# Fitting a minibinder to an acyl-CoA thioesterase

The surface covered on this target, an acyl-CoA thioesterase from *Burkholderia ubonensis*, is a patch of strands and loops with a short helix at one end. A 74-residue minibinder lies across it, using mainly its first and third helices.

Target sequence: MKQGTILNISRRLVMSKDLNGSHRLFGGTILSWIDEQAYVEAISLLDADNVVTRYISEVEFISGAKVGDVVEVRTVFCKTGRTSITLKVEVFNFTTQKVIATANEVVMVNVDKSGLPLMCKQPHPSVNNDAS

Starting binder: DDDDFEPDDETLAVLDEVLSEVQRRGGNVSLAEMKALFVQRYRDSGVLSEEDIERFYNQMAPTFPGILRAFRSQ

Modelled complex:
């Protein structure tokens, strides 16, 4: 799989529980969506039993959202390592057509039952290993 | 109506119930069904008068076609 390949896109409705007292989307809610999407994608691409988040890059919060907005969480493939996958995650406001937030580097690690890094099983044919 | 009101927390909590049901159904809801769901949930809650239900529906209604299209395409 080449760097920059667009992966899954999921959609979520913004609800009042996702907003702070100023009726703006909580940064923590955005971060949870990023982490959840990266988790699901990593499980699928690594054929993993479990993964943990090792690292989330700086997140730039660019625009907001309101109740009833539709938000897309978009995942882009960056690279794989021996035990890990690196993804870019973008949170996009489908309703306003503006980017809400971007995490350019999210590292998910395949782990065993003890939480220690585990070499990935044979990847799906569409996944490029980081051989360079 | 050019006189939009600011919904309080109770009003928004009922809206969350409506939106959650639409999301649970995967957008398999017609626009007419969405209106019926919206109106029924507010009637059952008692948080808005009948007049205010209609006013709030009209305030939110422009967003509903986009919501339904977005979830049907998934």
């Amino acid at each position: 799989m080449k760097q920059g390949t667009i992966l899954n896109i999921s959609r979520r409705l913004v609800m009042s529980k996702d907003l702070n007292g100023s009726h703006r989307l909580f940064g923590g809610t955005i971060l949870s969506w990023i982490d959840e999407q990266a988790y699901v994608e990593a499980i699928s691409l690594l054929d993993a039993d479990n993964v943990v988040t090792r690292y989330i890059s700086e997140v730039e919060f660019i625009s907001g959202a309101k109740v009833g907005d539709v938000v897309e969480v978009r995942t882009v493939f960056c690279k794989t390592g021996r035990t890990s996958i690196t993804l870019k995650v973008e949170v996009f406001n489908f309703t306003t057509q503006k980017v809400i937030a971007t995490a350019n580097e999210v590292v998910m690690v395949n782990v065993d039952k003890s939480g220690l890094p585990l070499m990935c099983k044979q990847p799906h044919p569409s996944v490029n290993n980081d051989a360079s | 109506d050019d006189d939009d009101f600011e919904p309080d927390d109770e009003t928004l909590a009922v809206l969350d119930e409506v939106l959650s049901e639409v999301q649970r159904r995967g957008g398999n809801v017609s626009l007419a069904e969405m209106k019926a769901l919206f109106v029924q949930r507010y009637r059952d809650s008692g948080v808005l008068s009948e007049e205010d239900i209609e006013r709030f529906y009209n305030q939110m209604a422009p967003t509903f076609p986009g919501i339904l299209r977005a979830f049907r395409s998934q």

On the target, a strand carrying Arg11, Arg12 and Leu13 leads through Met15 to the helical Ser16 and Lys17, with Val67, Gly68, Val70 and Phe94 nearby. None of these binders was made or assayed; all structures and outcomes are computed. Each step makes substitutions in the reference, the best binder so far, which is initially the starting design.

## Step 1

Q: What happens on changing Phe71 to Gly in helix 3?

A: Predicted affinity falls sharply. Phe71 rests against target Arg11, Arg12, Leu13 and Val70, whereas the variant has no reliable placement. Glycine removes the side chain and tends to loosen helices, and either effect could matter.

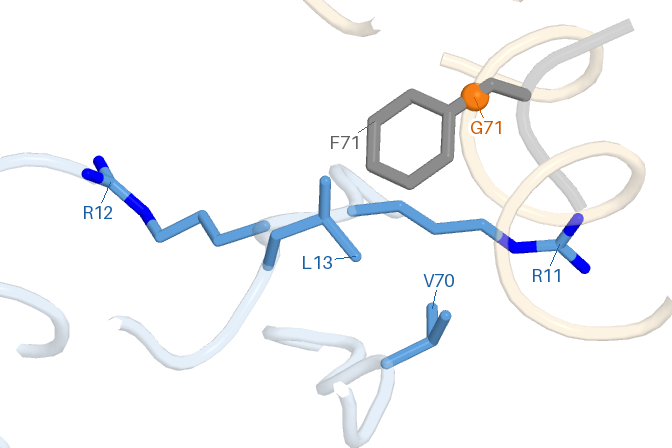
Phe71 to Gly, overlaid on the earlier pose, with the old side chain gray, the new residue orange, and target Arg11, Arg12, Leu13 and Val70 blue. These views use one predicted model apiece and draw its polar contacts as dashes; the text follows the consensus of the predictions, so the two can differ.

## Step 2

Q: How does Ala70 to Trp, also in helix 3, fare?

A: It ranks far worse. Ala70 nestles against target Arg11, Val70 and Phe94, and its backbone hydrogen-bonds to that arginine. No convincing complex emerges with tryptophan, which is probably too large for so close an approach.

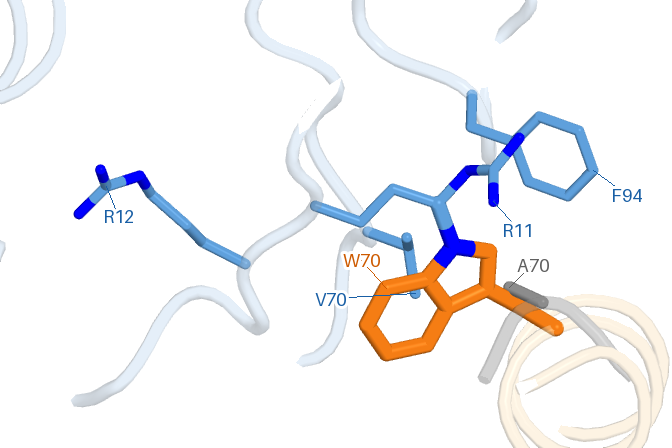
Ala70 to Trp beside target Arg11, Val70 and Phe94.

## Step 3

Q: What follows from Glu6 to Lys in the opening loop and Ala13 to Ser in helix 1?

A: The pair underperforms in silico. Glu6 only grazes target His23, as binder Ala13 does target Ser16, yet the variant's placement becomes uncertain. These faint contacts do not explain the result.

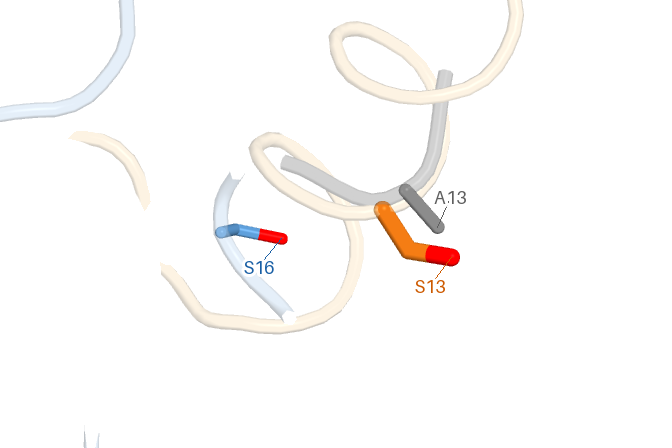
Ala13 to Ser near target Ser16.

## Step 4

Q: How does helix 3 respond to Ala70 to Ile with Phe71 to Leu?

A: The design ranks worse. The original residues together cover target Arg11 through Leu13, Val70 and Phe94; the new contacts cannot be assigned reliably. Branched isoleucine may crowd the alanine's site, but this step does not separate the substitutions.

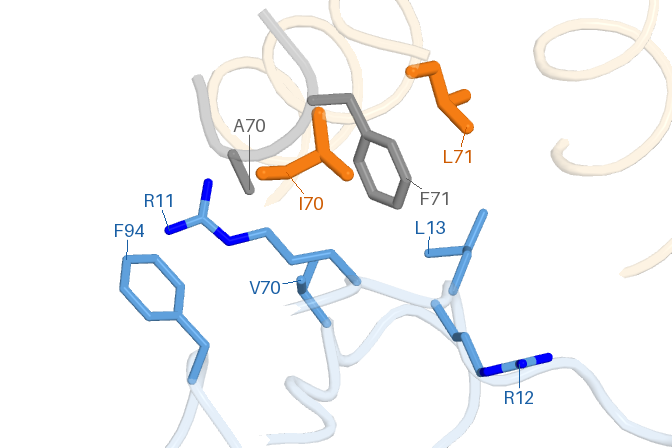
Ala70 to Ile and Phe71 to Leu, with target Arg11, Leu13, Val70 and Phe94.

## Step 5

Q: What about Glu6 to Ala in the loop and Leu19 to Ile in helix 1?

A: This is computed to be strongly unfavorable. Leu19 lies against target Leu13, Glu6 is peripheral, and the variant finds no clear pose. Isoleucine branches nearer the backbone, which may spoil the packing or the helix, although the loop substitution could contribute.

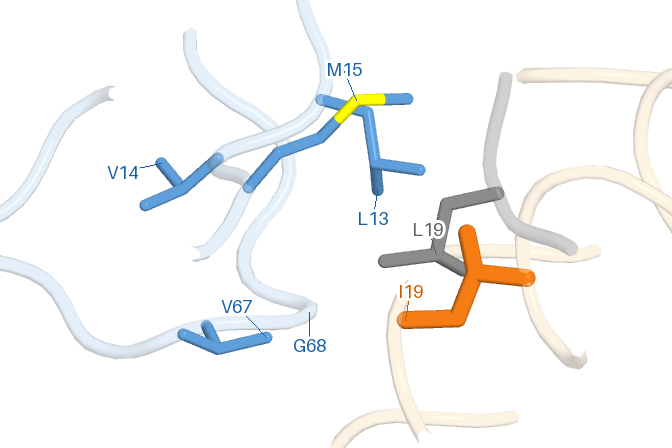
Leu19 to Ile near target Leu13, Met15 and Val67.

## Step 6

Q: What comes of Asp16 to Trp in helix 1 and Ile67 to Trp in helix 3?

A: The variant ranks far worse and cannot be placed reliably. Asp16 touches target Met15 and hydrogen-bonds to the target's Ser16 side chain and Ser16 and Lys17 backbone. A carboxylate suits the exposed amides at the start of a helix, a role tryptophan cannot fill. Ile67 sits against target Leu13, Gly68 and Val70, where a large ring may also fit poorly.

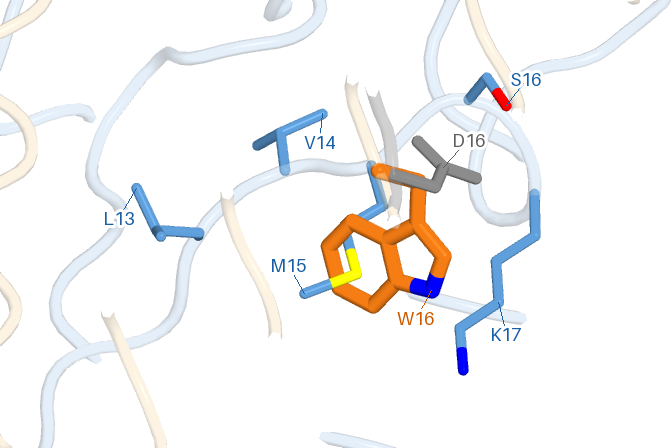
Asp16 to Trp, overlaid on the earlier pose, with target Met15, Ser16 and Lys17.

## Step 7

Q: How do Ile67 to Met and, at the binder's tail, Gln74 to Leu fare?

A: Predicted affinity rises, and this design becomes the reference. Met67 keeps the contacts with target Leu13, Gly68 and Val70. Where Gln74 meets only target Arg11, Leu74 also reaches Ile9 and Ser10, and binder Val22 now touches target Leu13. Wider nonpolar coverage of the strand is a plausible cause, though neither substitution is isolated.

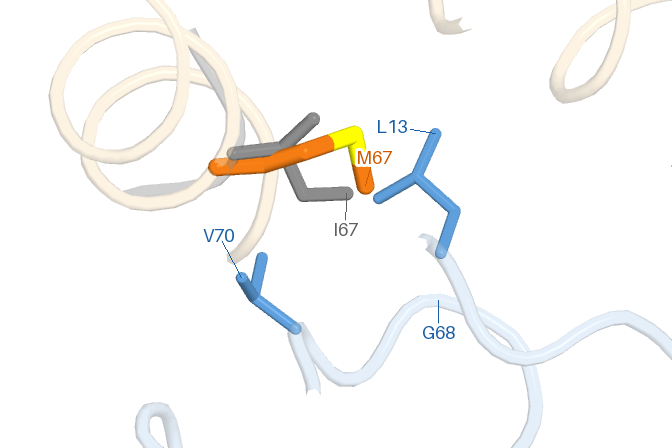
Ile67 to Met beside target Leu13, Gly68 and Val70.

## Step 8

Q: What is the effect of Phe71 to Tyr in helix 3 with Leu74 to Glu in the tail?

A: Together they underperform in silico. Tyr71 retains target Arg11, Arg12 and Leu13 and adds Val70, but Glu74 merely brushes target Ile9 and Arg11. Binder Leu12 gains a backbone hydrogen bond to target Ser16, and binder Gln23 gains packing against target Leu13, while binder Ser20 leaves target Met15. The lost packing at the tail may outweigh the gains.

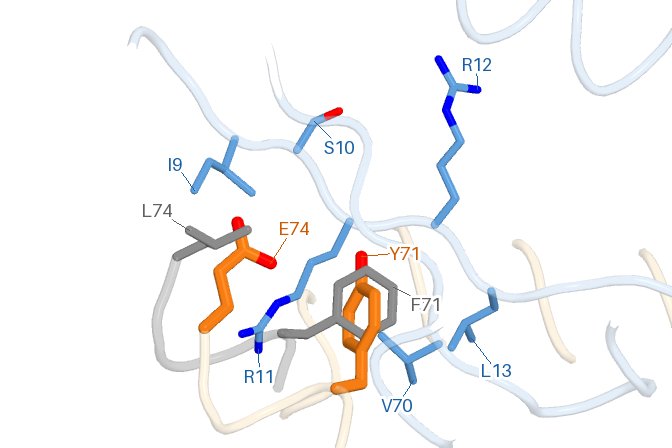
Phe71 to Tyr and Leu74 to Glu, with target Ile9 through Leu13 and Val70.

## Step 9

Q: Where do Gln23 to Gly in helix 1 and Ala70 to Val in helix 3 lead?

A: Predicted affinity falls steeply, and no dependable complex results. Gln23 touches target Arg12 and hydrogen-bonds to the target's Leu13 backbone, which glycine has no side chain to reach. Valine may also crowd target Val70 and Phe94, where alanine fits.

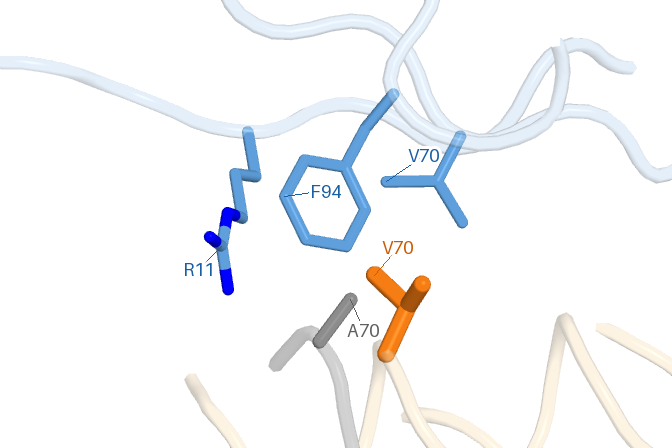
Ala70 to Val beside target Arg11, Val70 and Phe94.

## Step 10

Q: How does helix 1 respond to Asp16 to Leu and Leu19 to Lys?

A: The design underperforms badly in silico, with its position unresolved. Leucine cannot reproduce the aspartate's hydrogen bonds to target Ser16 and Lys17. Lysine puts a charge where Leu19 meets the target's nonpolar Leu13 and Met15. Either mismatch could be responsible.

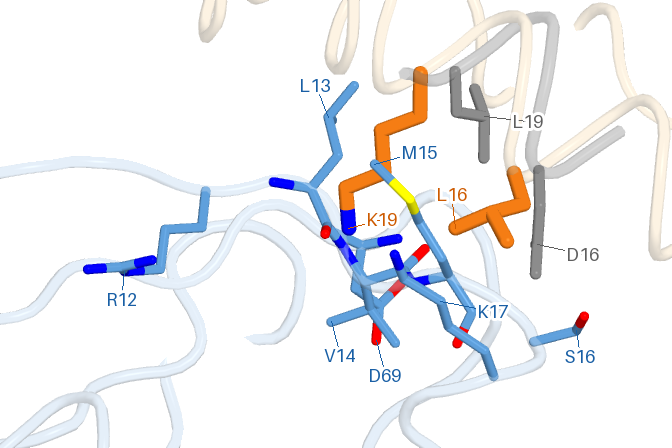
Asp16 to Leu and Leu19 to Lys, overlaid on the earlier pose, near target Leu13, Met15, Ser16 and Lys17.

## Step 11

Q: What does Met67 to Phe do in helix 3?

A: It is computed to be highly unfavorable. Flexible methionine lies over target Leu13, Gly68 and Val70, but phenylalanine yields no trustworthy pose. A rigid ring probably cannot adapt to this spot near the target's backbone.

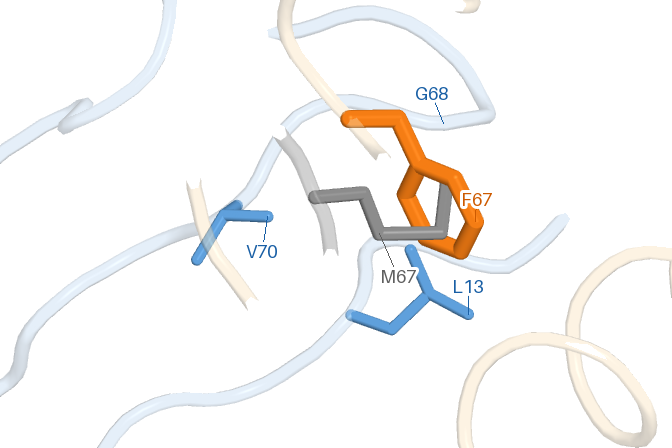
Met67 to Phe with target Leu13, Gly68 and Val70.

## Step 12

Q: What follows from Ala13 to Tyr and Asp16 to Val, both in helix 1?

A: The variant ranks far worse and lacks a clear binding mode. Ala13 hardly meets target Ser16, whereas Asp16 hydrogen-bonds to both that serine and target Lys17. Losing those bonds is the likelier cause, though tyrosine's bulk may add to it.

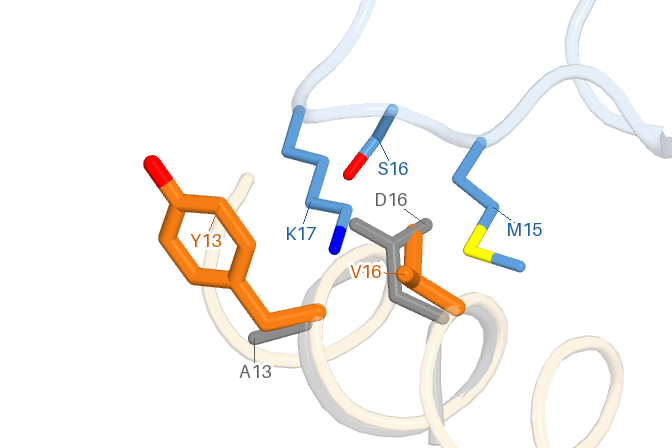
Ala13 to Tyr and Asp16 to Val, overlaid on the earlier pose, near target Met15, Ser16 and Lys17.

## Step 13

Q: How does Leu74 to Trp at the tail compare with the reference?

A: Predicted affinity falls. Tryptophan keeps target Arg11 but trades Ile9 and Ser10 for Val70. In the binder's first helix, Asp16 loses its bond to the target's Lys17 backbone, and Ser20 and Val22 lose their packing. The larger residue seems to shift how the binder sits.

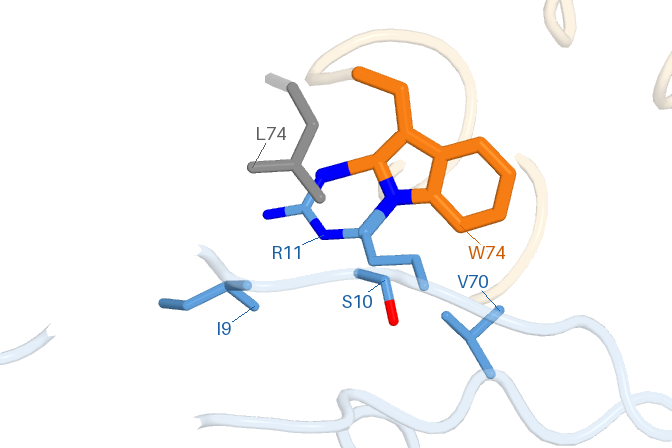
Leu74 to Trp with target Ile9, Ser10, Arg11 and Val70.

## Step 14

Q: What happens on changing Met67 to His in helix 3?

A: It ranks far worse. No credible arrangement replaces methionine's packing against target Leu13, Gly68 and Val70. Histidine is more polar than phenylalanine yet fares similarly, suggesting that ring shape is the difficulty.

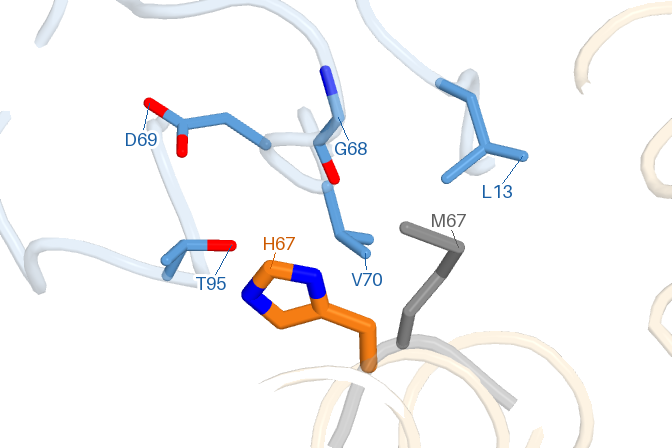
Met67 to His near target Leu13, Gly68 and Val70.

## Step 15

Q: What about Leu19 to Gln in helix 1 with Phe71 to Ala in helix 3?

A: A large fall in predicted affinity follows, and the pose is uncertain. Both original residues touch target Leu13, with Leu19 also reaching target Met15 and Phe71 target Arg11 and Arg12. Making one polar and the other small probably strips nonpolar cover from this strand.

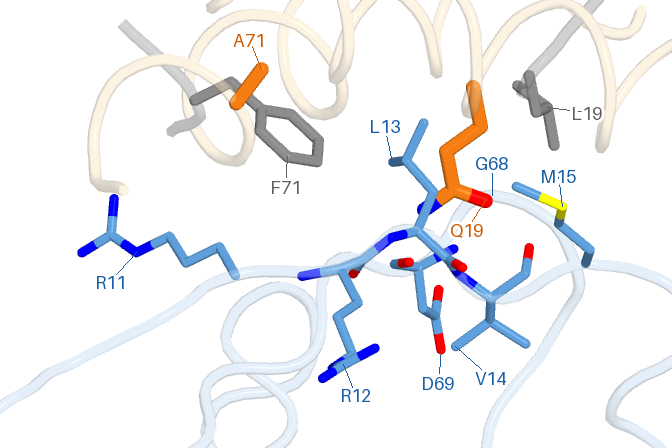
Leu19 to Gln and Phe71 to Ala, overlaid on the earlier pose, along target Arg11 through Met15.

## Step 16

Q: What is the effect of Phe71 to Leu alone?

A: It outperforms the reference in silico and replaces it. Leu71 keeps target Leu13 while giving up the ring's contacts with Arg11 and Arg12, so the contacts do not readily explain the gain. Leucine may fit more easily or favor the helix. This casts suspicion on Ala70 to Ile in step 4, although the surrounding sequence differs.

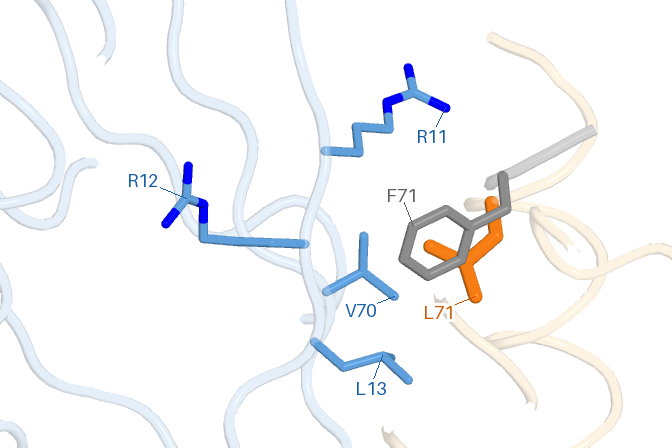
Phe71 to Leu beside target Arg11, Arg12, Leu13 and Val70.

## Step 17

Q: How do Asp16 to Glu in helix 1 and Met67 to Val in helix 3 fare?

A: They are computed to be very unfavorable, leaving no well-defined complex. Glutamate keeps the charge, but its extra length may misalign the bonds to target Ser16 and Lys17. Valine could also contribute, as it replaces the methionine lying against target Leu13 and Gly68.

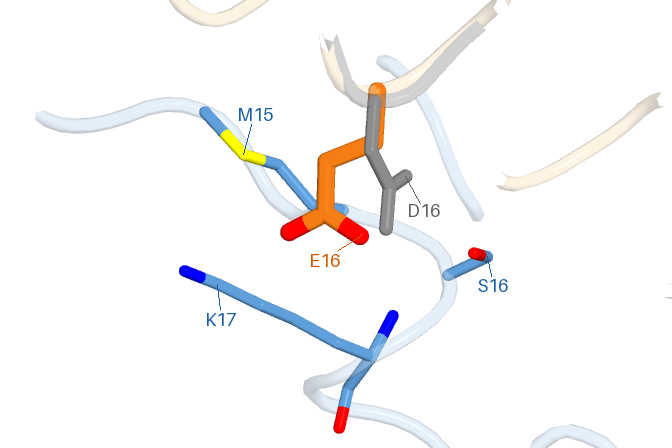
Asp16 to Glu, overlaid on the earlier pose, with target Met15, Ser16 and Lys17.

## Step 18

Q: What comes of Met67 to Ser in helix 3 and Leu74 to Ile in the tail?

A: The pair ranks better and is carried forward. Ser67 exchanges methionine's packing for a hydrogen bond to the target's Gly68 backbone. Ile74 holds target Ile9 and Arg11 but releases Ser10. Binder Thr63 now touches target Gly68, and binder Leu71 reaches target Arg11. Serine's small size may let helix 3 settle closer, but the credit belongs to the pair.

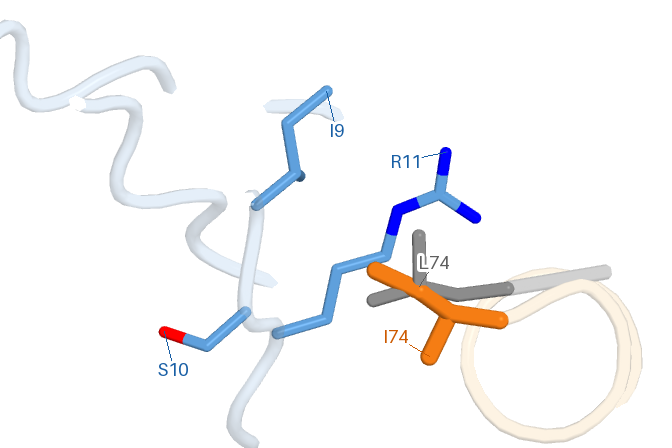
Leu74 to Ile beside target Ile9, Ser10 and Arg11.

## Step 19

Q: Where do Asp16 to Met and Leu19 to Phe in helix 1 lead?

A: Predicted affinity falls sharply, so the reference stands. The variant has no reliable placement. Methionine cannot replace the hydrogen bonds to target Ser16 and Lys17, and phenylalanine may be too bulky for leucine's place against target Leu13 and Met15.

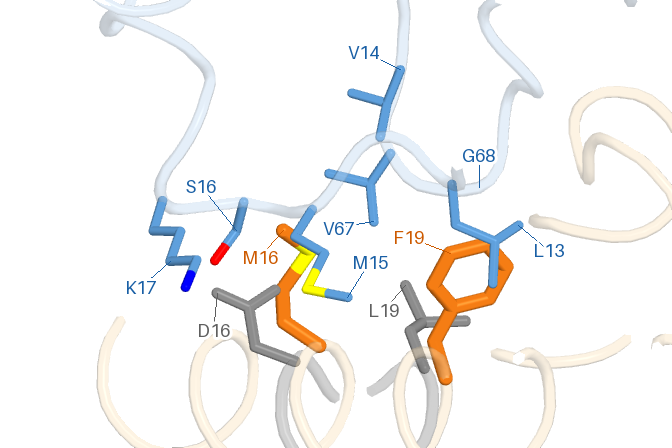
Asp16 to Met and Leu19 to Phe, overlaid on the earlier pose, near target Leu13 through Lys17.

## The final design

The best design comes from step 18 and ranks far better than the start, with a confidently predicted interface. It carries Ile67 to Ser, Phe71 to Leu and Gln74 to Ile.

Final binder: DDDDFEPDDETLAVLDEVLSEVQRRGGNVSLAEMKALFVQRYRDSGVLSEEDIERFYNQMAPTFPGSLRALRSI

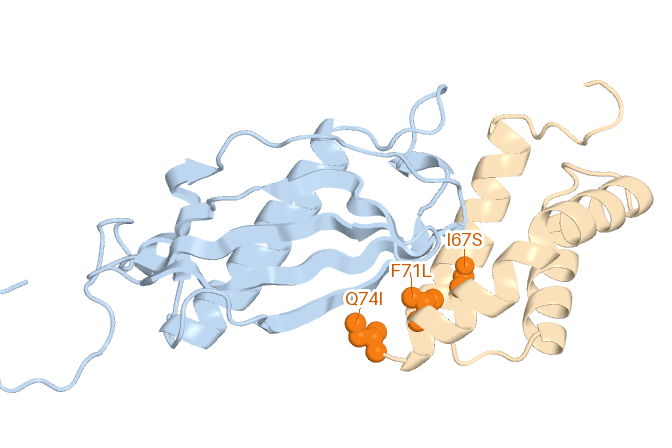
The whole final complex, with the target pale blue, the binder pale orange, and side chains that differ from the start as orange spheres.

## What this target wants

In helix 1, the predictions favor Asp16 bonding to target Ser16 and Lys17, Leu19 covering target Leu13 and Met15, and Gln23 bonding to the strand's backbone. Every variant that replaces one of them ranks far worse, although each carries a second substitution, so their individual importance is inferred.

In helix 3, they favor compact side chains. Ala70 fits against target Val70 and Phe94, while its backbone and binder Ser73 hydrogen-bond to target Arg11. Position 71 does best with leucine against target Leu13. Position 67 accommodates isoleucine, methionine or, in the best design, a serine bonded to the target's Gly68 backbone. At position 74, the favored designs place leucine or isoleucine against target Ile9 and Arg11.

The predictions argue against rings at 67, glycine at 71, and tryptophan at 70 or 74. Paired substitutions also suggest avoiding valine or isoleucine at 70, polar residues at 19 and glutamate at 74.